The target was CD44 antigen.

Target sequence: MTGSMVTDKRLKDLNITCRYGGVFHVEKNGRYSISRTEAADLCKAFNSTLPTMAQMEKALSIGFETCRYGFIEGHVVIPRIHPNSICAANNTGVYILTSNTSQYDTYCFNASAPPEEDCTSVTQLPNAFEGPITIMT

Starting binder sequence: QRFRFSANSGLSRKEIVEAFIEMLEFLLKNAEDSQLRGHIKQLLKAVRSGKLNKEELEDAGDQIEFLAMEFEDEQERRRSQ

The predicted pose of the binder on its target:
């Protein structure tokens, strides 16, 4: 828990997703509340960086999609596989928002994650030997 | 959080839909950015369809919050000129 960071009090207001090719989504406080300058630091807390466009495109190709805008390196995007009029105006692909000066969620990339879908790190935390750890995903 | 609705809001589905339409029409009337206007139009069409289930209405509420924040950012950028 403490040693695995998932129940760290600084992290209890963060919601994260499974990783797809190392890419995952981070939401703070259940709303769009992350600034551009804050996003990279949040990813660092997960031993991660902001994804490049290529990394996000790879994640999309193996099943990653959300209905939330978030930072990647240089852009604010939303990965869409299935058209949905509620999400990204029914667009598909890595949809790029032209505005990027407000607050959003962020995406993060962990180079050490498995190459495909990985939900096991959330439920199989190694430091759970010291006590159960809950992560909100 | 005035743009989030839940089953515990005390509002009926009809009241929620009407509030969403009112907010989206306001945003569409006043937004100038073409991508922002496109988002608003698509969401307004979806809400007006009457076909959104409970989860979709909650998602729509989240998207309205997003669109309102983008609108406020657009307005702030213009006034700084």

All structures and binding outcomes described here were predicted by computer, not measured.

Round 1 introduced p.Gln1Val/p.Asp59His/p.Arg77Met, and the binder's predicted engagement with the target was severely impaired. In the starting design, Gln1 had no stable partner, while Asp59 on helix 3 grazed target Ile86 and Arg77 grazed target Ser99 and Thr101. The variant could not be placed reliably on CD44, and those faint contacts did not reveal which change was responsible. The starting design remained the incumbent, the best so far and the base for the next change.

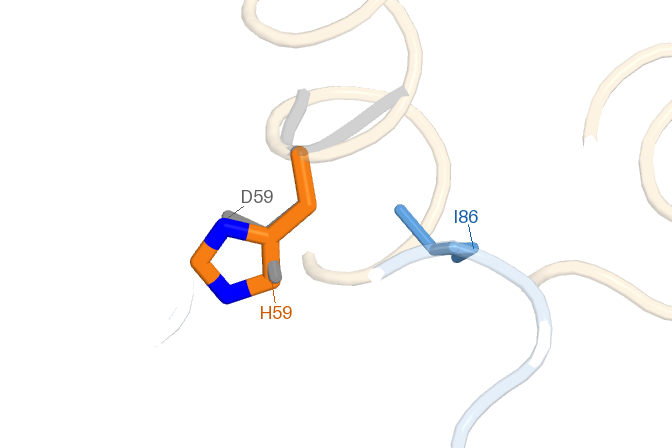
The p.Asp59His change near target Ile86, with the variant laid onto the earlier pose, the old side chain gray, the new one orange and the target blue. These views use one predicted model apiece and draw its polar contacts as dashes; the description keeps to bonds found in a majority of the models.

With p.Met69Phe in round 2, the binder ranked below the incumbent in predicted binding. Met69 on helix 3 had rested against target Tyr32, whereas phenylalanine only brushed Tyr32 and Ser102. Binder Leu52 and Gln63 also lost their packing against target Ile86. A rigid ring may have been unable to settle where the flexible methionine had.

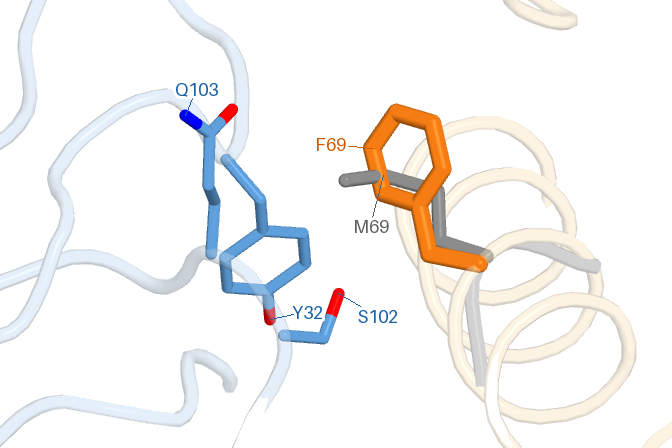
The p.Met69Phe change beside target Tyr32, Ser102 and Gln103.

In round 3, p.Ala60Arg was computed to be highly unfavorable for binding. Ala60 on helix 3 had sat just within reach of target Ile86, and with arginine no dependable binding arrangement emerged. A long, charged side chain probably fitted poorly beside this hydrophobic residue. A light contact need not mean there is room to grow.

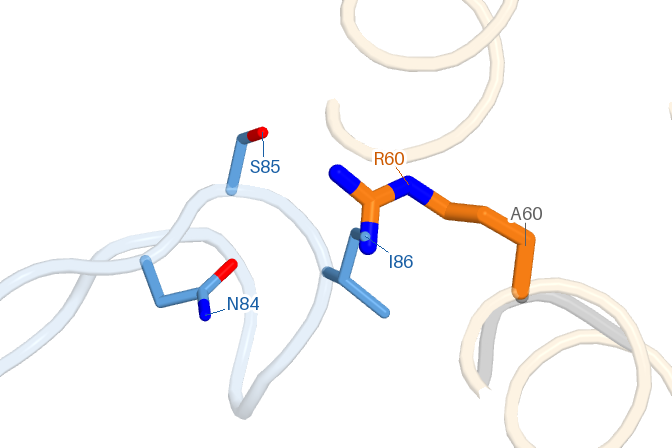
The p.Ala60Arg variant laid onto the earlier pose, with target Asn84, Ser85 and Ile86.

Relative to the incumbent, p.Gln42Val in round 4 strengthened the modelled association. Gln42 on helix 2 had packed against target Ala89; valine kept that contact and added Ser85. Its compact, nonpolar side chain plausibly suited these small residues, with less flexibility to give up on binding than glutamine. The change was carried forward into the new incumbent.

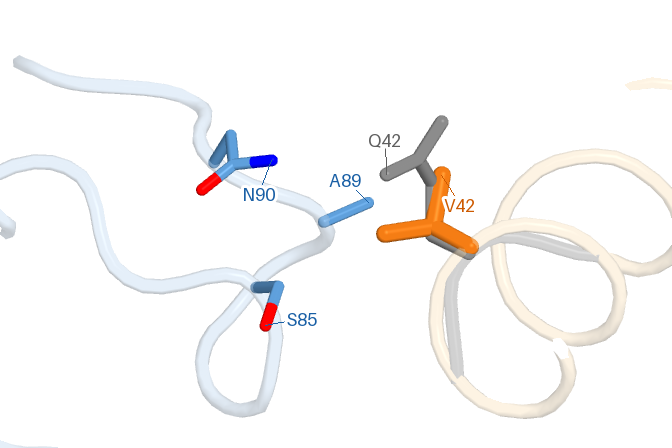
The p.Gln42Val change with target Ser85, Ala89 and Asn90, the old binder laid onto the new pose.

Round 5 tried p.Leu43Asn/p.Glu58Lys/p.Asp73Ala, and the prediction was, in short, much worse. Binder Asn43 still met target Ile86, but offered it a polar amide in place of leucine's hydrocarbon. Lys58 gained packing against target Phe129, while Ala73 gave up aspartate's hydrogen bond to target Thr101 and its packing against Ser102. Binder Gln35 also lost hydrogen bonds to target Tyr95 and the Ile96 backbone. The polar mismatch at Ile86 was a plausible cause, though it was not tested alone.

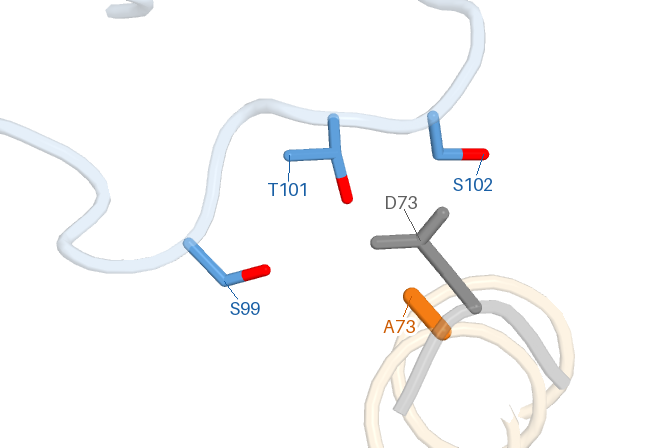
The p.Asp73Ala change beside target Ser99, Thr101 and Ser102.

When the binder took on p.Leu57Phe/p.Asp59Arg/p.Glu70Asp in round 6, its expected engagement fell sharply. Glu70 on helix 3 had hydrogen-bonded to target Ser99 and Tyr104 and packed against the latter. None of the three new residues held a lasting contact, the binder shifted, and its Arg77 lost a hydrogen bond to target Thr101. Aspartate, one carbon shorter than glutamate, may have lacked the reach, although the accompanying changes clouded that reading.

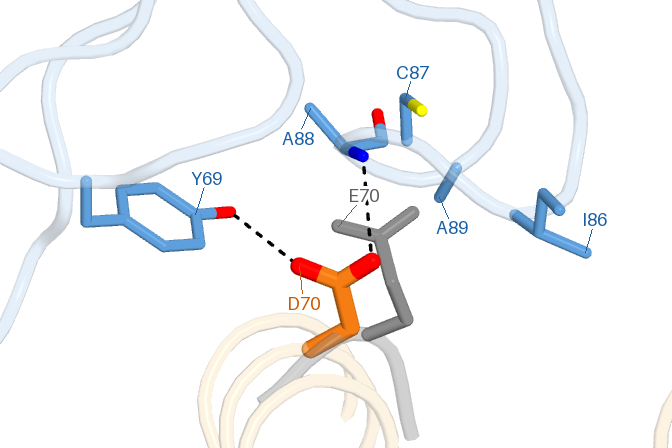
The p.Glu70Asp change with target Tyr69, Ile86, Cys87, Ala88 and Ala89, the old binder laid onto the new pose.

With p.Phe5Tyr/p.Glu70Lys, the round 7 design ranked below the incumbent as a predicted binder. Binder loop position 5 had no steady partner before or after. Lys70 hydrogen-bonded to the side chain and backbone of target Ser99 but let go of Tyr104. The pose moved, and binder Gln35 lost contacts along target Ile96, Leu97 and Thr98. Extra bonding to Ser99 apparently could not compensate.

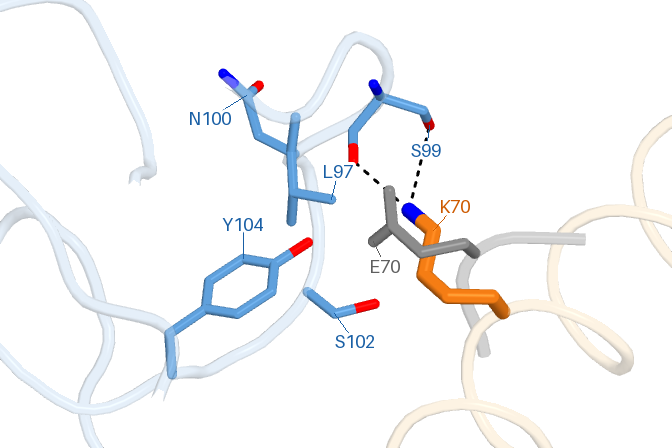
The p.Glu70Lys change among target Leu97, Ser99, Asn100, Ser102 and Tyr104.

In round 8, p.Leu43Val was predicted to be strongly unfavorable for binding. Valine on helix 2 still touched target Ile86, as leucine had, but the binder moved and its Leu52 and Glu56 both lost their packing against that residue. The shorter, beta-branched side chain may have kept its own contact at the expense of the cluster around Ile86. Hydrophobicity alone seemed insufficient here.

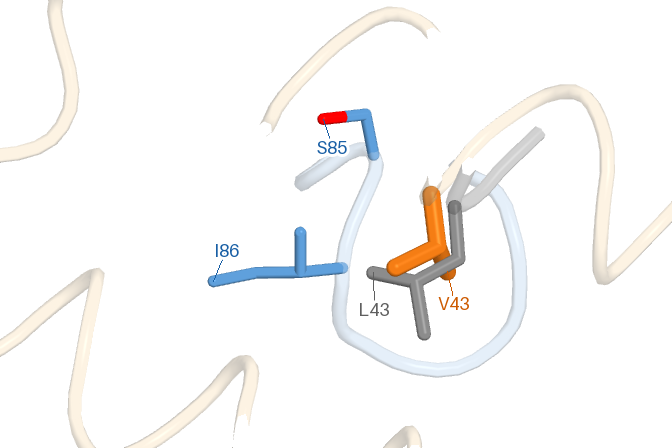
The p.Leu43Val change beside target Ser85 and Ile86.

Compared with the incumbent, p.Phe3Leu/p.Ser6Phe/p.Leu43Val in round 9 greatly weakened the computed association. Binder loop positions 3 and 6 made no persistent contact in either form. Val43 again met target Ile86 in a displaced pose, and binder Gln35 lost its backbone hydrogen bonds to target Ile96 and Thr98 and its packing against Leu97. The loop changes failed to rescue a substitution that had been costly on its own.

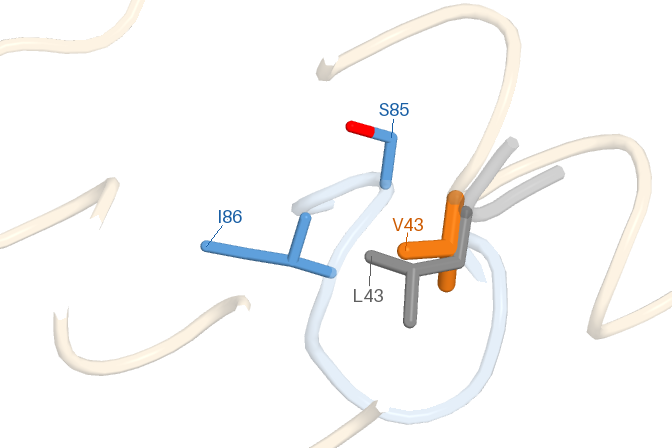
The p.Leu43Val change with target Ser85 and Ile86.

For p.Glu70Arg in round 10, the prediction came down to two words: far worse. Arginine lay against target Leu97 and made neither of glutamate's hydrogen bonds to Ser99 and Tyr104. The binder shifted, and its Asp73 and Arg77 both lost hydrogen bonds to target Thr101. The bulkier, oppositely charged residue seemed to unsettle this whole stretch of helix 3.

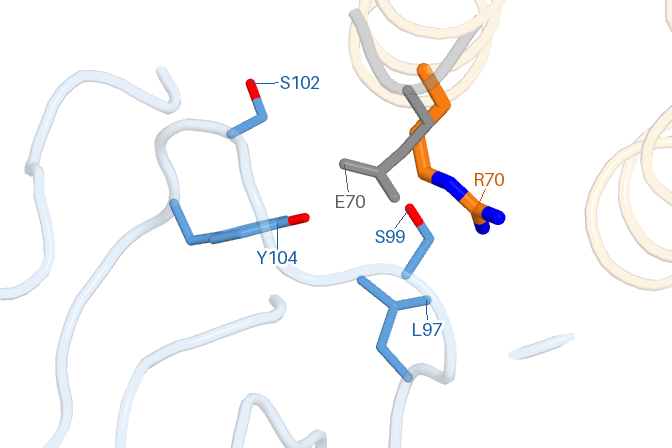
The p.Glu70Arg change among target Leu97, Ser99, Ser102 and Tyr104.

Once the binder took on p.Glu56Val/p.Phe66Tyr in round 11, its predicted engagement was badly impaired. On helix 3, Glu56 had leaned on target Ile86, and Phe66 had nestled among target Tyr32, Tyr69, Leu97 and Tyr104. The variant yielded no trustworthy pose. An added hydroxyl might have been unwelcome in that largely aromatic pocket, but the two changes could not be separated.

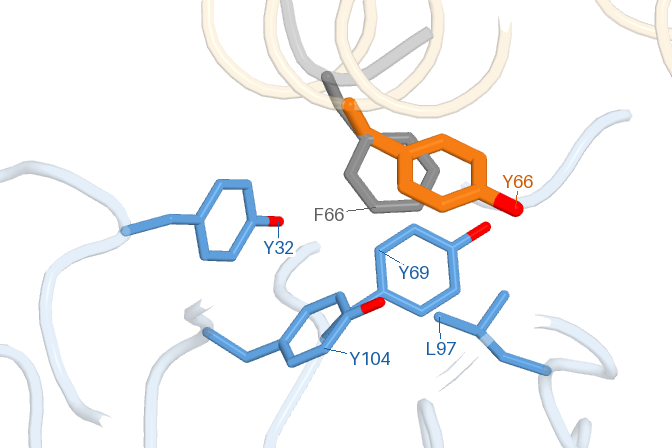
The p.Phe66Tyr change among target Tyr32, Tyr69, Leu97 and Tyr104.

With p.Phe5Gly in round 12, the binder ranked alongside the incumbent in predicted binding. Neither residue at this loop position held on to the target. Although the pose shifted, removing the entire ring made little difference, suggesting that it contributed little to the interface. The change was not kept.

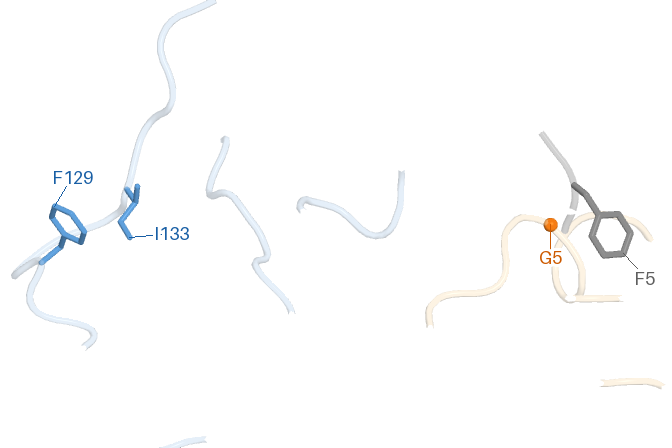
The p.Phe5Gly change with target Phe129 and Ile133.

In round 13, p.Phe5Tyr was computed to be about neutral for binding, and the incumbent stayed. Tyrosine, like phenylalanine, found no regular partner on the target. This result also clarified round 7: since p.Phe5Tyr was harmless alone, that decline most likely came from p.Glu70Lys.

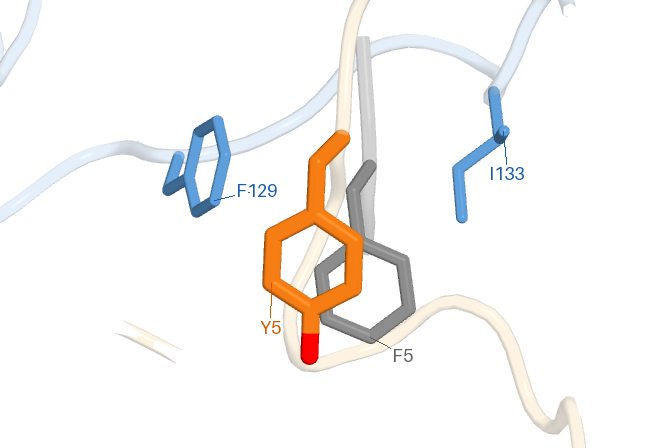
The p.Phe5Tyr change with target Phe129 and Ile133.

Relative to the incumbent, p.Glu70Asp in round 14 greatly weakened the modelled association. Aspartate retained the hydrogen bond to target Ser99 but lost both bonding and packing with Tyr104, and binder Asp73 lost its bond to target Thr101. Because the charge was unchanged, reach and geometry were the likely issue. This change alone could have accounted for much of the loss in round 6.

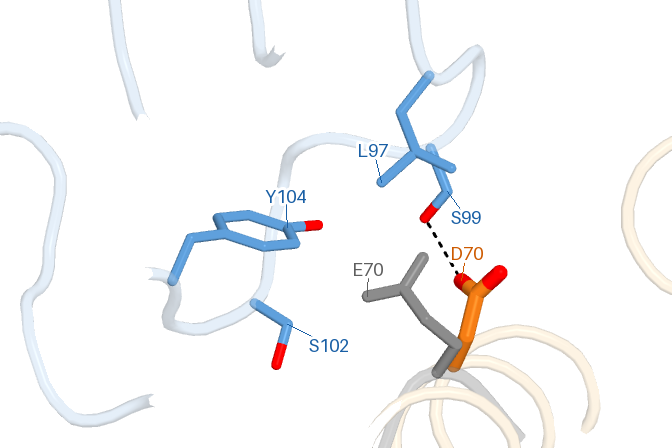
The p.Glu70Asp change among target Leu97, Ser99, Ser102 and Tyr104.

Round 15 brought p.Glu70Tyr, for which the prediction was, in a word, worse. Tyrosine packed against target Leu97 and Ser99 without replacing glutamate's hydrogen bonds, and binder Arg77 lost its bond to target Thr101. Aspartate, lysine, arginine and tyrosine had all forfeited the contact with target Tyr104, which pointed to that interaction as glutamate's particular advantage.

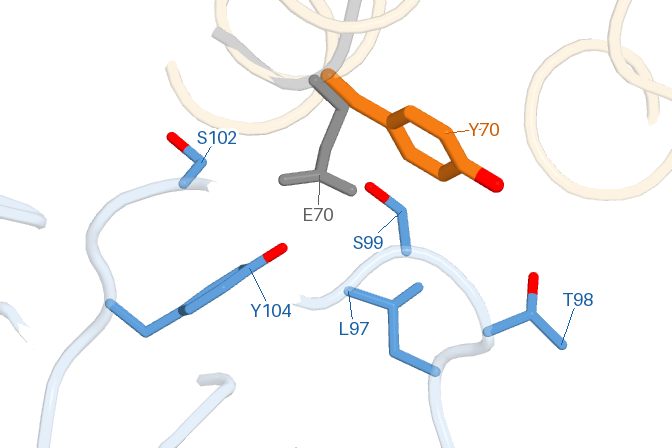
The p.Glu70Tyr change among target Leu97, Thr98, Ser99, Ser102 and Tyr104.

When the binder acquired p.Arg4Tyr/p.Ser6Asp in round 16, its expected engagement was enhanced. Binder Arg4 had held a positive charge close to target Arg31. Neither Tyr4 nor Asp6 formed a stable contact, so the gain may have come from relieving repulsion and making the loop less positive. Neither change was tested separately, and both passed into the new incumbent alongside Val42.

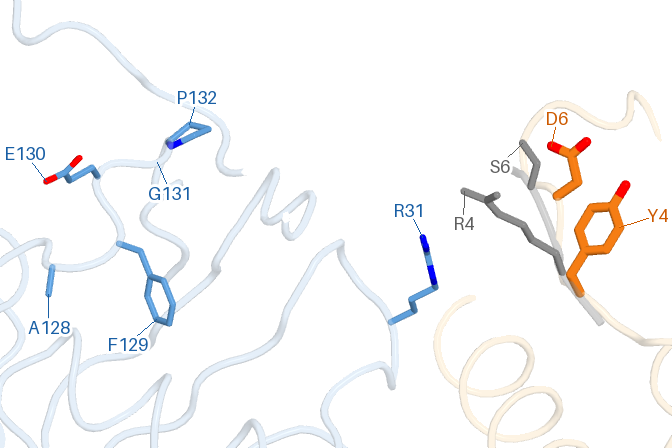
The p.Arg4Tyr/p.Ser6Asp changes with target Arg31, Ala128, Phe129, Glu130, Gly131 and Pro132.

With p.Asp33Glu/p.Phe66Tyr in round 17, the design ranked far below the incumbent as a predicted binder. Binder loop residue Asp33 had skimmed target Thr98, and glutamate lost that touch. Tyr66 kept the same target neighbors as phenylalanine, but the pose moved: binder His39 gained packing against target Ala89, while Arg77 lost its hydrogen bond to target Thr101. Both designs containing Tyr66 had fared poorly, casting suspicion on the hydroxyl without isolating its effect.

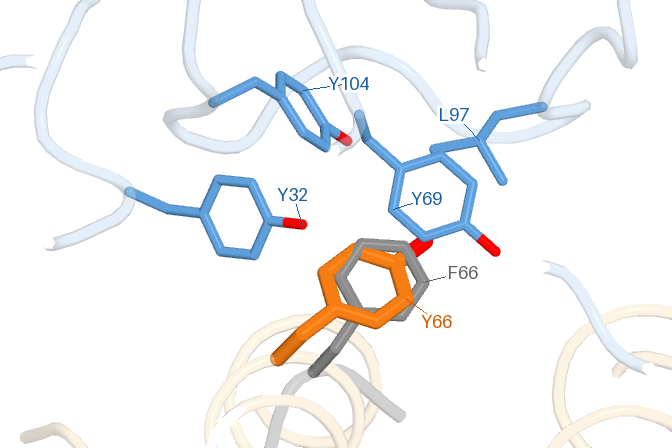
The p.Phe66Tyr change with target Tyr32, Tyr69, Leu97 and Tyr104.

In round 18, p.His39Leu/p.Met69Asn/p.Asp73Ala was predicted to be favorable for binding, and all three changes entered the incumbent. On helix 2, Leu39 gave up histidine's hydrogen bond to target Tyr95 but packed against both Tyr95 and Ala88, a plausible home for a nonpolar side chain. Asn69 only brushed target Tyr32, Ser102 and Gln103, and Ala73 lost the hydrogen bond to target Thr101.

The binder also repositioned, so that its Tyr4 packed against target Arg31, its Glu65 formed a salt bridge with that arginine, and its Gln35 gained packing against target Tyr95. These gains may have outweighed the local losses, though no single change could take the credit. The presence of Ala73 here suggested that it had not been the main problem in round 5.

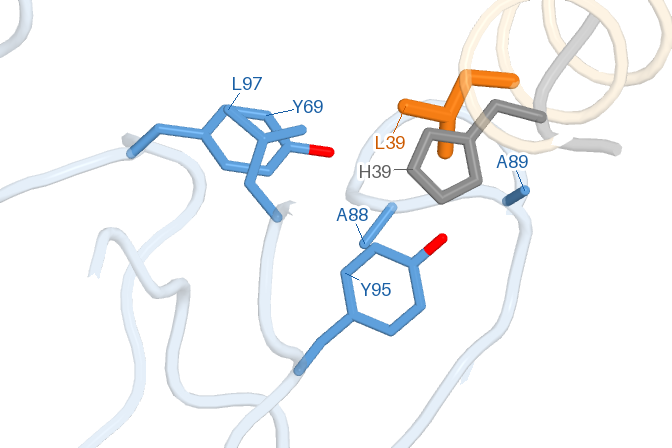
The p.His39Leu change among target Tyr69, Ala88, Ala89, Tyr95 and Leu97.

Relative to the incumbent, p.Arg2Phe/p.Ala46Ser in round 19 left the computed association essentially unaltered, and it was not adopted. Phe2 removed a positive charge near target Arg31 without forming a contact of its own. Ser46 on helix 2 turned a glancing contact with target Ser85 into a hydrogen bond, and binder Gln1 gained one to the backbone of target Tyr32. The contacts did not explain the lack of improvement, although exposed hydrogen bonds often add little because they replace bonds to water.

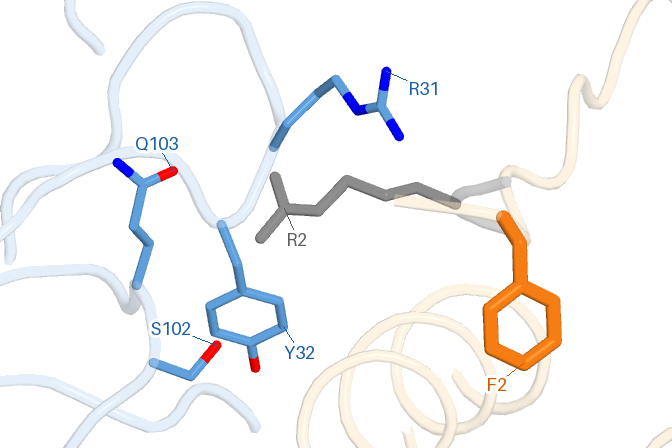
The p.Arg2Phe change with target Arg31, Tyr32, Ser102 and Gln103.

The best design overall was the incumbent from round 18, carrying p.Arg4Tyr/p.Ser6Asp/p.His39Leu/p.Gln42Val/p.Met69Asn/p.Asp73Ala. Its predicted binding was far better than that of the starting design, and its interface was modelled with confidence.

Final binder sequence: QRFYFDANSGLSRKEIVEAFIEMLEFLLKNAEDSQLRGLIKVLLKAVRSGKLNKEELEDAGDQIEFLANEFEAEQERRRSQ

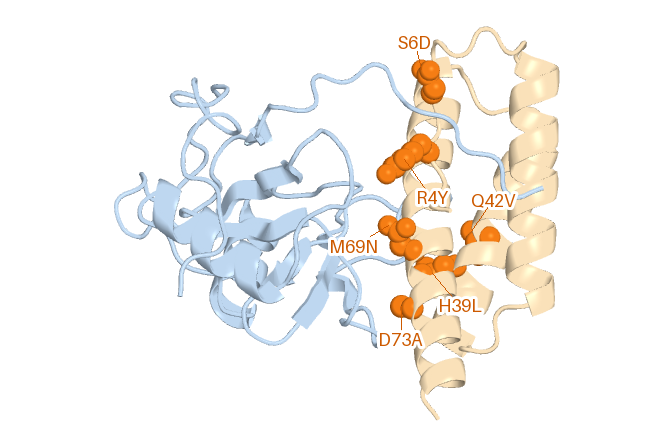
The whole final complex, with the target pale blue, the binder pale orange and the side chains that differ from the start as orange spheres.

Taken together, the predictions favored a binder that held CD44 through helices 2 and 3. On helix 3, they favored phenylalanine at position 66, among target Tyr32, Tyr69, Leu97 and Tyr104, and glutamate at 70, able to reach both target Ser99 and Tyr104. Binder Arg77 added hydrogen bonds to target Ser99 and Thr101. On helix 2, they favored a compact valine at 42 against target Ser85 and Ala89, and leucine at 43, which joined binder Leu52, Glu56 and Gln63 around target Ile86. The best design also set a nonpolar Leu39 against target Ala88 and Tyr95, and kept Gln35 hydrogen-bonded to target Tyr95, Ile96 and Thr98.

Near the target's arginines, the predictions appeared to favor complementary charge: a less positive binder loop at positions 4 and 6, with Glu65 paired to target Arg31 and Asp62 to target Arg68. They argued against shortening Leu43, replacing Glu70, or putting arginine at binder position 60 or phenylalanine at 69, and, less certainly, against a polar residue at 43 or tyrosine at 66.